# Fitting antibody loops to a DUF1858 surface

The site on this bacterial DUF1858 domain-containing protein posed a problem of mixed chemistry. Its helices carried charged glutamates beside nonpolar side chains, and an adjoining loop offered backbone groups for hydrogen bonding. An antibody Fv had to cover the greasy parts without stranding the polar ones. All structures and binding effects here were computed, and only experiments could confirm them.

Target sequence: MKKKKIEISLESNIMEIIENYPEAIEVFVEYNLPCVGCSAARYESIKDIVAEFGIDGDELIGKIKEGIN

Starting Fv: VH: EVQLLESGGGVVQPGGSLRLSCAASGFTIKDYSMNWVRQAPGRGLEWVSAINRSLGSTYYADSVKGRFTISRDNSKNTLYLQMNSLRAEDTAVYYCAKLFNWLNILLGKDPNGYWGQGTLVTVSS VL: DIVMTQSPLSLPVTPGEPASISCRSSQSLLFFFGVNLLDWYLQKPGQSPQLLIYLASNRASGVPDRFSGSGSGTDFTLKISRVEAEDVGVYYCMQNGPPRSTFGQGTRLEIK

Predicted structure:
């Protein structure tokens, strides 16, 4: 199976999302988060990154889910 | 064989409008980010606008923001650039482009870039 | 917007000699998985631009191995080990970080 179905929530692991749903990278870029990939080890979850950058976590998750389709 | 064919260029007076079209064949434009890039006579390349593939979000260079609108018609596999309030500095050859994107490899899509031959827009009184 | 600055803007070269073009970005171009979103284009006289190098250092299909790219972050270099007459044209670096792209000013390579 090429992609696993994983739950996408504030607790989701960033690298696991990207590995299973590369489409999510485009959404992170739209939020000006391109450098997150170069330091992804600093952020384990969506909750961590939205806190660091002051982003609406529910909005980000919604956009990721839209892009996966 | 991939082809991008621009049309709609011409001579227009300052303040006027033109709509450029880019007919794509050999790939489905809905699946890719698409771009307009322009080149004024004797000058360098300037990125103008993009429409992203997944969400359809649109982006513009500051020099055209508020005056130009990128759009696409997926049923016709065609990209558009509506240009309003044209100025002399908008005189250029306008290219339709699918730019190289390595992320397409991860998505199982064609990563290669393709450019049209361009259509000339001249804004002159 | 990320500003891309090329030098030199004009590069007269004797055939058979090396050429080097510098490109500097106003922000780091490092992206997910450690790739640099920096591409090089060549526009030959009377033609549409064509991709030469992608992701800073990878040659596009059909590009001779005398072309090489290097650099990371904000500083990038295109090198031509031995310039040939067919290499005449304008070289552009471009940052290709979606959603926006920007080109450098271009470097005109001419045979002297």

Numbering is sequential along each chain, and antibody residues are labelled heavy or light. Each round mutated the parent sequence, the best design up to that point.

## Heavy CDR2 and light CDR1

Round 1 introduced heavy p.Leu55Phe + light p.Leu30Asn into the starting Fv, whose pose was too uncertain to assign contacts. Computed binding went down. The variant could not be placed reliably either, leaving no structural explanation.

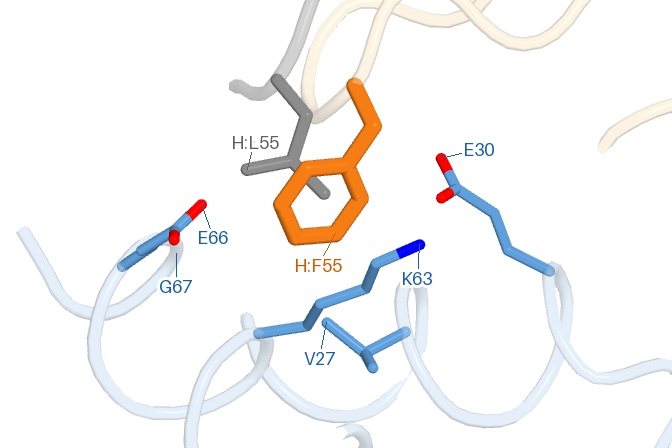
Heavy p.Leu55Phe, old side chain gray and new orange, with target Val27, Glu30 and Lys63 in blue. Only one of the repeated predictions is pictured each time, with dashes for its possible hydrogen bonds; the text counts only contacts that most of the models share.

Round 2 tried light p.Phe32Tyr, again at a position without assignable contacts. The modelled interaction got stronger, and this became the parent sequence. In a now credible pose, the tyrosine lay against target Met15, Ile18, Ile25, Cys35 and Val36 and hydrogen-bonded to the backbone of Pro34 and Val36. Its added hydroxyl probably anchored the ring.

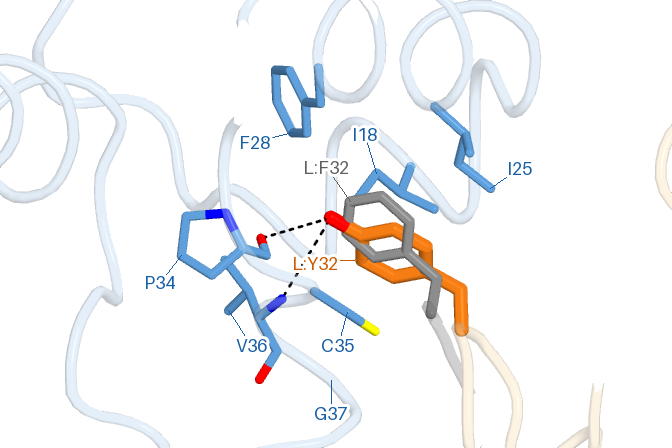
Light p.Phe32Tyr with target Ile18, Ile25, Pro34 and Val36.

Round 3 combined heavy p.Leu55Tyr + light p.Phe31Met. The leucine had touched target Glu30 and Lys63, its backbone bonding to Glu30, while the phenylalanine had covered Ile25 and Cys35. Computed binding fell sharply, and the pose became uncertain. Either change of shape could have spoiled the fit.

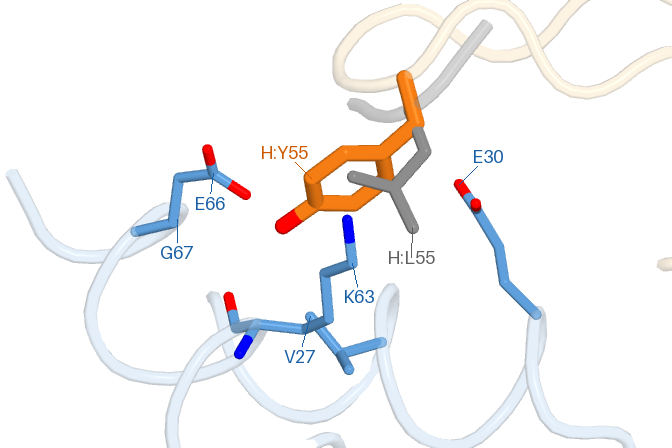
Heavy p.Leu55Tyr overlaid on the parent pose, with target Glu30 and Lys63.

In round 4, heavy p.Ser54Asn + heavy p.Leu107Met replaced a serine that grazed target Glu30 and a leucine resting on Pro22 and Glu23. Computed binding was essentially unchanged, so the parent sequence stayed. The asparagine made only glancing contacts, the methionine met target Glu23 and Glu26, and light CDR1 lost some packing. Gains and losses may have cancelled.

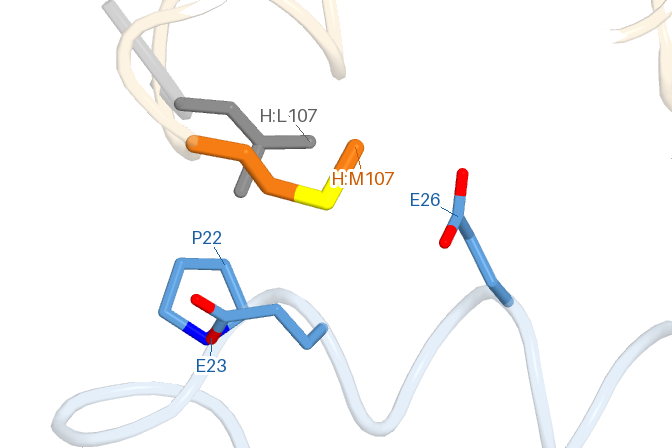
Heavy p.Leu107Met with target Pro22, Glu23 and Glu26.

Round 5, heavy p.Leu55Pro + light p.Tyr32Thr, altered the leucine bonded to target Glu30 and the tyrosine bonded to the target loop. The modelled interaction got much weaker, with no dependable pose. Proline lacks a backbone hydrogen-bond donor and threonine lacks tyrosine's reach, so both were plausible causes.

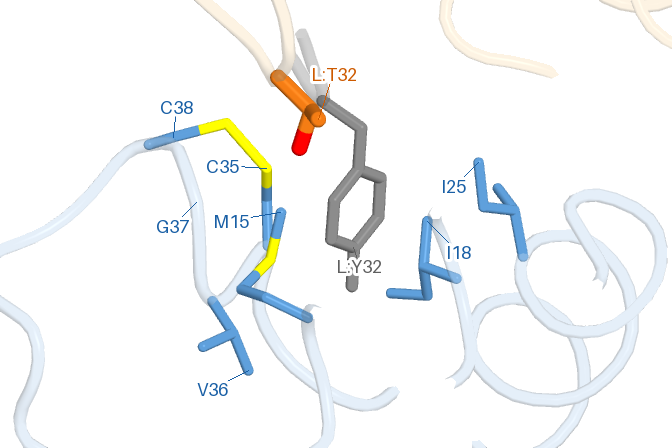
Light p.Tyr32Thr overlaid on the parent pose, with target Met15, Ile18 and Val36.

## Heavy CDR2 and the CDR3 loops

Round 6 made heavy p.Ser54Val + heavy p.Tyr59Trp + heavy p.Asn104Asp + light p.Pro99Lys. The serine and tyrosine had brushed target Glu30, the proline had brushed Val29, and the asparagine had no lasting contact. Computed binding went up, and all four were carried forward.

Heavy Val54 nestled against target Glu23, Glu26 and Gly67 and bonded through its backbone to Glu26, while heavy Leu55 lost its bond to target Glu30. Light Lys99 lay along target Val29 and hydrogen-bonded to Asn32. Heavy Trp59 and Asp104 added little contact, making the valine and lysine the likelier contributors, although neither was isolated.

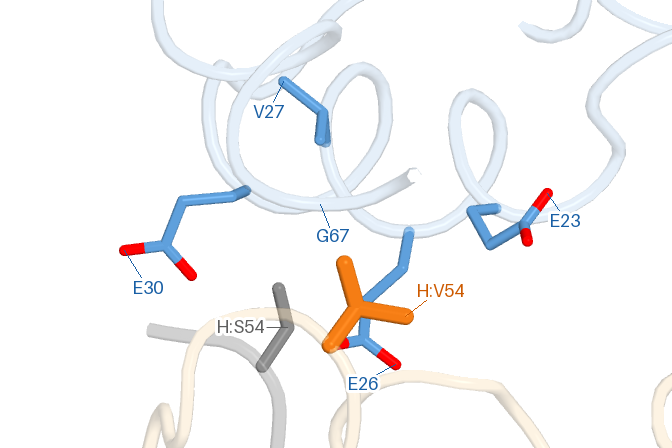
Heavy p.Ser54Val with target Glu23, Glu26 and Gly67.

Round 7 tested heavy p.Ser57Asp + heavy p.Leu103Phe + heavy p.Leu107Thr + light p.Lys99Gln. The serine had hydrogen-bonded to target Glu30, the leucines together had covered Pro22 and Glu23, and the lysine had engaged Val29 and Asn32. Computed binding dropped steeply, and no clear pose remained. Repulsion between the aspartate and target Glu30 was one possible cause among several.

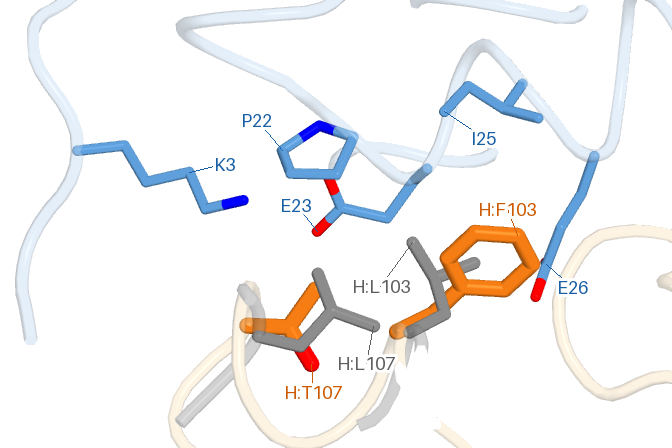
Heavy p.Leu103Phe + heavy p.Leu107Thr with target Pro22, Glu23 and Ile25.

In round 8, heavy p.Val54Ile + heavy p.Trp102Leu changed the valine against target Glu23, Glu26 and Gly67 and a tryptophan that skimmed Ile25. The modelled interaction strengthened, and both mutations were kept. Isoleucine retained valine's contacts, the leucine made no steady ones, and the backbone of heavy Arg53 gained a bond to target Glu26. Either mutation might have helped the loops settle.

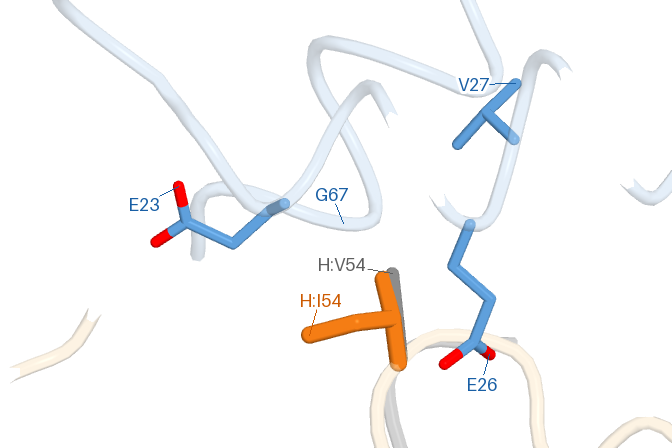
Heavy p.Val54Ile with target Glu23, Glu26, Val27 and Gly67.

Round 9 made light p.Pro98Arg, where proline had rested on target Val29. Computed binding rose, giving a new parent sequence. The arginine leaned on target Pro34, while heavy Leu55, Trp59 and Leu103 gained packing against target Glu66, Glu30 and Ile25, respectively. With no salt bridge evident, the benefit may have come from reseating the whole Fv.

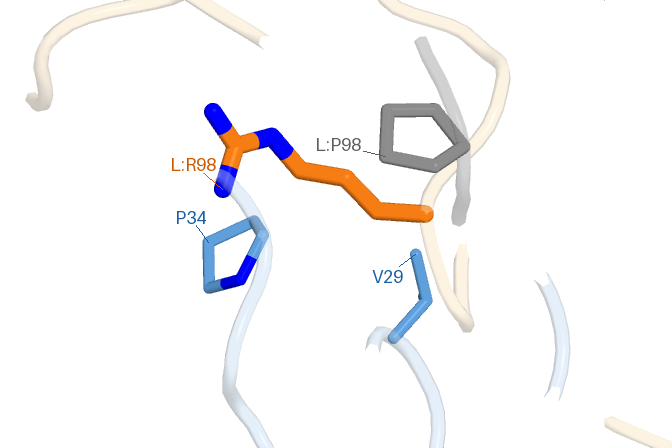
Light p.Pro98Arg with target Val29 and Pro34.

## The nonpolar patch and the target loop

Round 10 paired heavy p.Asn52Ser + light p.Tyr32Val. The asparagine had touched target Glu26. The tyrosine had spanned target Ile18, Ile25 and Leu33 through Val36, by then bonding to the Leu33 backbone. The modelled interaction weakened greatly, and the pose lost definition. As in round 5, losing the ring and hydroxyl was a likely but unisolated cause.

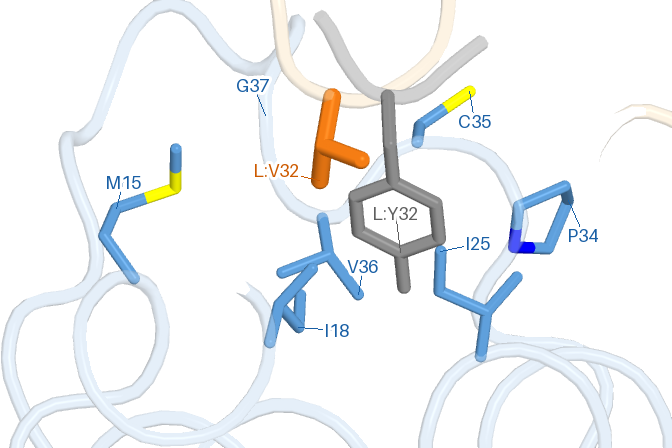
Light p.Tyr32Val with target Ile18, Ile25, Pro34 and Cys35.

Round 11, heavy p.Leu107Ile, exchanged the leucine on target Pro22 and Glu23 for its isomer. Computed binding went down. Those contacts persisted and heavy Leu55 gained target Lys63, but heavy Leu103 lost target Ile25. Branching nearer the backbone may have shifted heavy CDR3, consistent with the apparent tolerance of unbranched methionine in round 4.

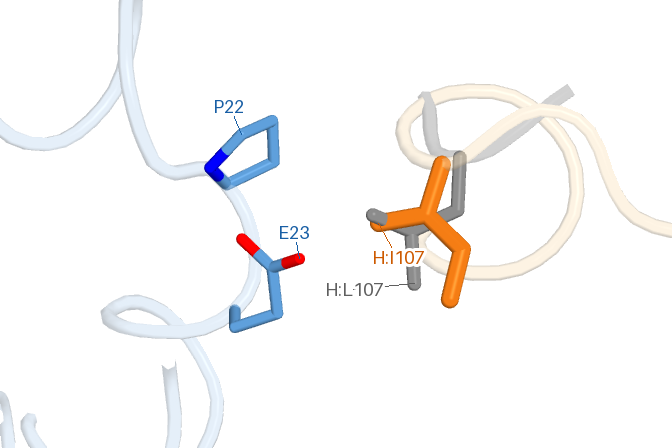
Heavy p.Leu107Ile with target Pro22 and Glu23.

Round 12 introduced light p.Phe31Tyr + light p.Lys99Thr. The phenylalanine had covered target Ile25, Val29 and Pro34, and the lysine had hydrogen-bonded to Asn32 and the Glu30 backbone. A large fall in computed binding followed. The tyrosine kept only target Ile25, while the threonine touched Val29 and Glu30 without either bond. Both losses plausibly mattered.

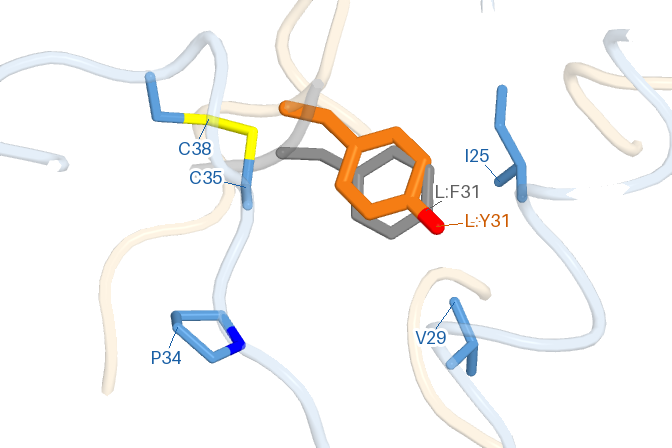
Light p.Phe31Tyr with target Ile25, Val29 and Pro34.

## The helical glutamates and light CDR1

In round 13, heavy p.Ile54Arg replaced the isoleucine seated against target Glu23, Glu26 and Gly67. The modelled interaction became far weaker, and the Fv could not be placed with confidence. Despite the nearby negative charges, this spot apparently suited a compact side chain better than a long cation.

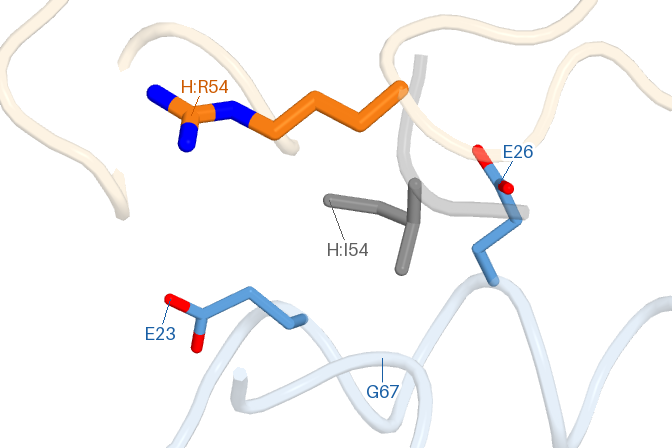
Heavy p.Ile54Arg overlaid on the parent pose, with target Glu23, Glu26 and Gly67.

Round 14 made heavy p.Leu55Trp + light p.Leu30His + light p.Phe31Gly + light p.Tyr32Asn. The heavy leucine had contacted target Glu26, Val27 and Glu66, the light leucine Cys38, and the two rings the nonpolar patch. Computed binding plunged, leaving no trustworthy pose. Removing both rings probably hurt, though the four effects were inseparable.

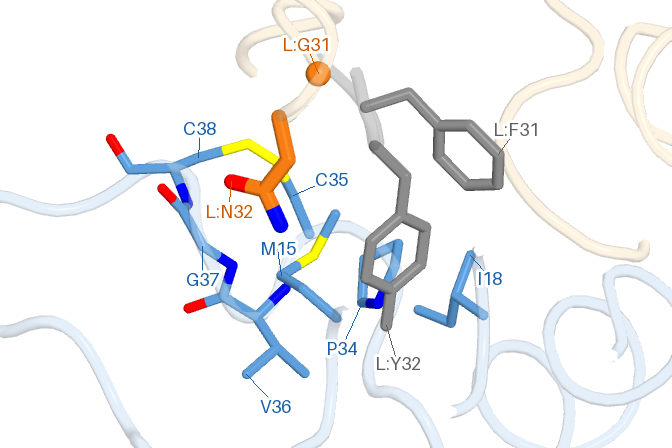
Light p.Phe31Gly + light p.Tyr32Asn overlaid on the parent pose, with target Ile18, Pro34 and Cys35.

Round 15, heavy p.Ile54Tyr + light p.Leu30Tyr, changed the isoleucine beside target Glu23, Glu26 and Gly67 and the leucine on Cys38. The modelled interaction was much weaker and its geometry unresolved. Either ring may have been too bulky.

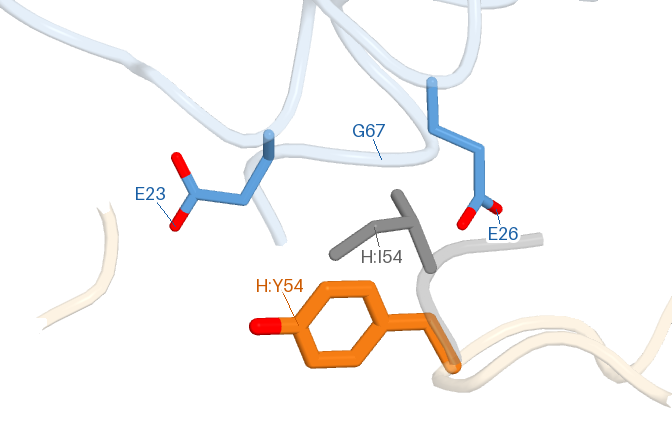
Heavy p.Ile54Tyr overlaid on the parent pose, with target Glu23, Glu26 and Gly67.

Round 16 applied light p.Phe31Asp to the ring covering target Ile25, Val29 and Pro34. Computed binding went far down, with no reliable pose. A short, charged side chain presumably could neither cover this greasy surface nor repay the cost of shedding water.

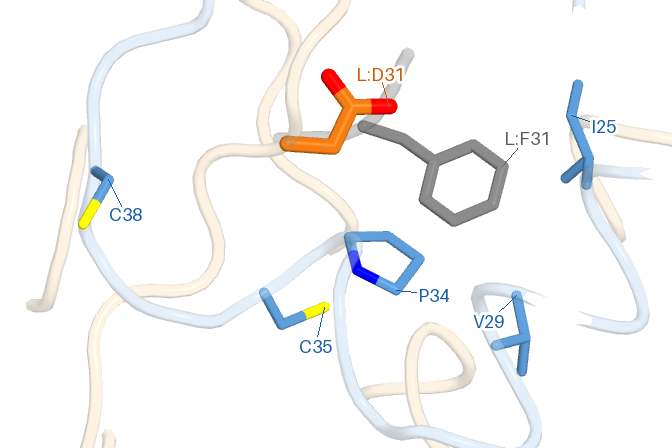
Light p.Phe31Asp with target Ile25, Val29 and Pro34.

Round 17 tested heavy p.Asn52Phe + heavy p.Asn112Gly. The first asparagine had touched target Glu26, and the second had no persistent contact. The modelled interaction got stronger, and both mutations were retained. The phenylalanine stretched across target Glu26 and Glu30, possibly covering their methylene groups. The glycine made no steady contact, but an indirect contribution could not be excluded.

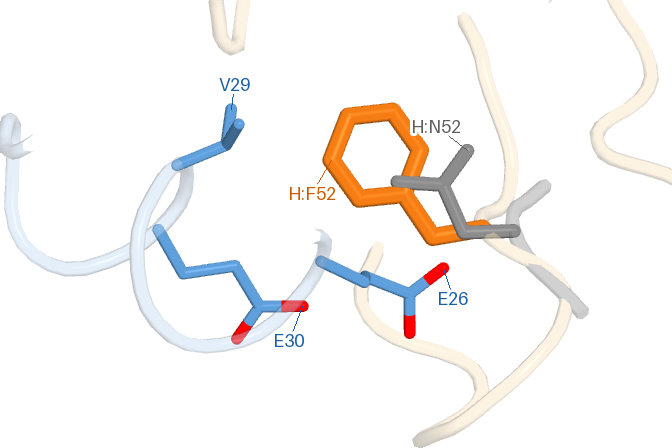
Heavy p.Asn52Phe with target Glu26, Val29 and Glu30.

## The whole interface

Round 17 gave the best design, with computed binding far above that of the start. It carried heavy p.Asn52Phe + p.Ser54Ile + p.Tyr59Trp + p.Trp102Leu + p.Asn104Asp + p.Asn112Gly and light p.Phe32Tyr + p.Pro98Arg + p.Pro99Lys, and its interface was confidently predicted.

Final Fv: VH: EVQLLESGGGVVQPGGSLRLSCAASGFTIKDYSMNWVRQAPGRGLEWVSAIFRILGSTWYADSVKGRFTISRDNSKNTLYLQMNSLRAEDTAVYYCAKLFNLLDILLGKDPGGYWGQGTLVTVSS VL: DIVMTQSPLSLPVTPGEPASISCRSSQSLLFYFGVNLLDWYLQKPGQSPQLLIYLASNRASGVPDRFSGSGSGTDFTLKISRVEAEDVGVYYCMQNGRKRSTFGQGTRLEIK

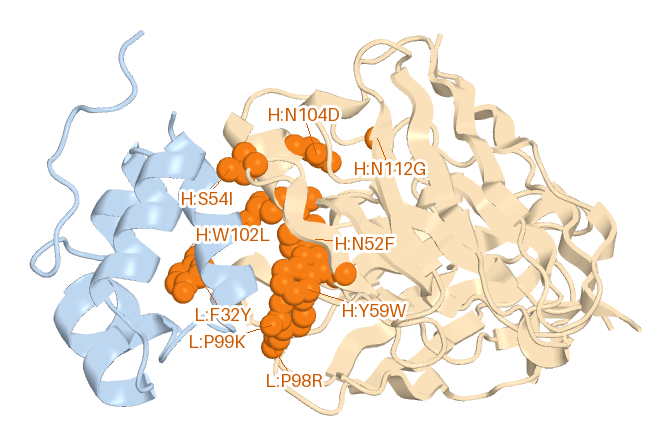
The final complex, with the target pale blue, the binder pale orange and side chains differing from the start as orange spheres.

On the light chain, the predictions favored phenylalanine at 31 over target Ile25, Val29 and Pro34, and tyrosine at 32, combining nonpolar packing with a bond to the target loop's backbone. They also favored long side chains in light CDR3, with Arg98 against target Pro34 and light Lys99 reaching target Glu30 and Asn32.

On the heavy chain, they favored a compact aliphatic residue at 54, within a stretch from 53 to 55 whose backbone bonded to target Glu26. Heavy Phe52, Ser57 and Trp59 surrounded target Glu30, while heavy Leu103, Leu106 and Leu107 covered target Pro22.

Single mutations argued against arginine at heavy 54, isoleucine at heavy 107 and aspartate at light 31. Combined mutations suggested, less certainly, avoiding aromatics or proline at heavy 55, an acid at heavy 57 and small residues at light 32. Overall, the predictions favored meeting even this acidic surface with close packing and hydrogen bonds.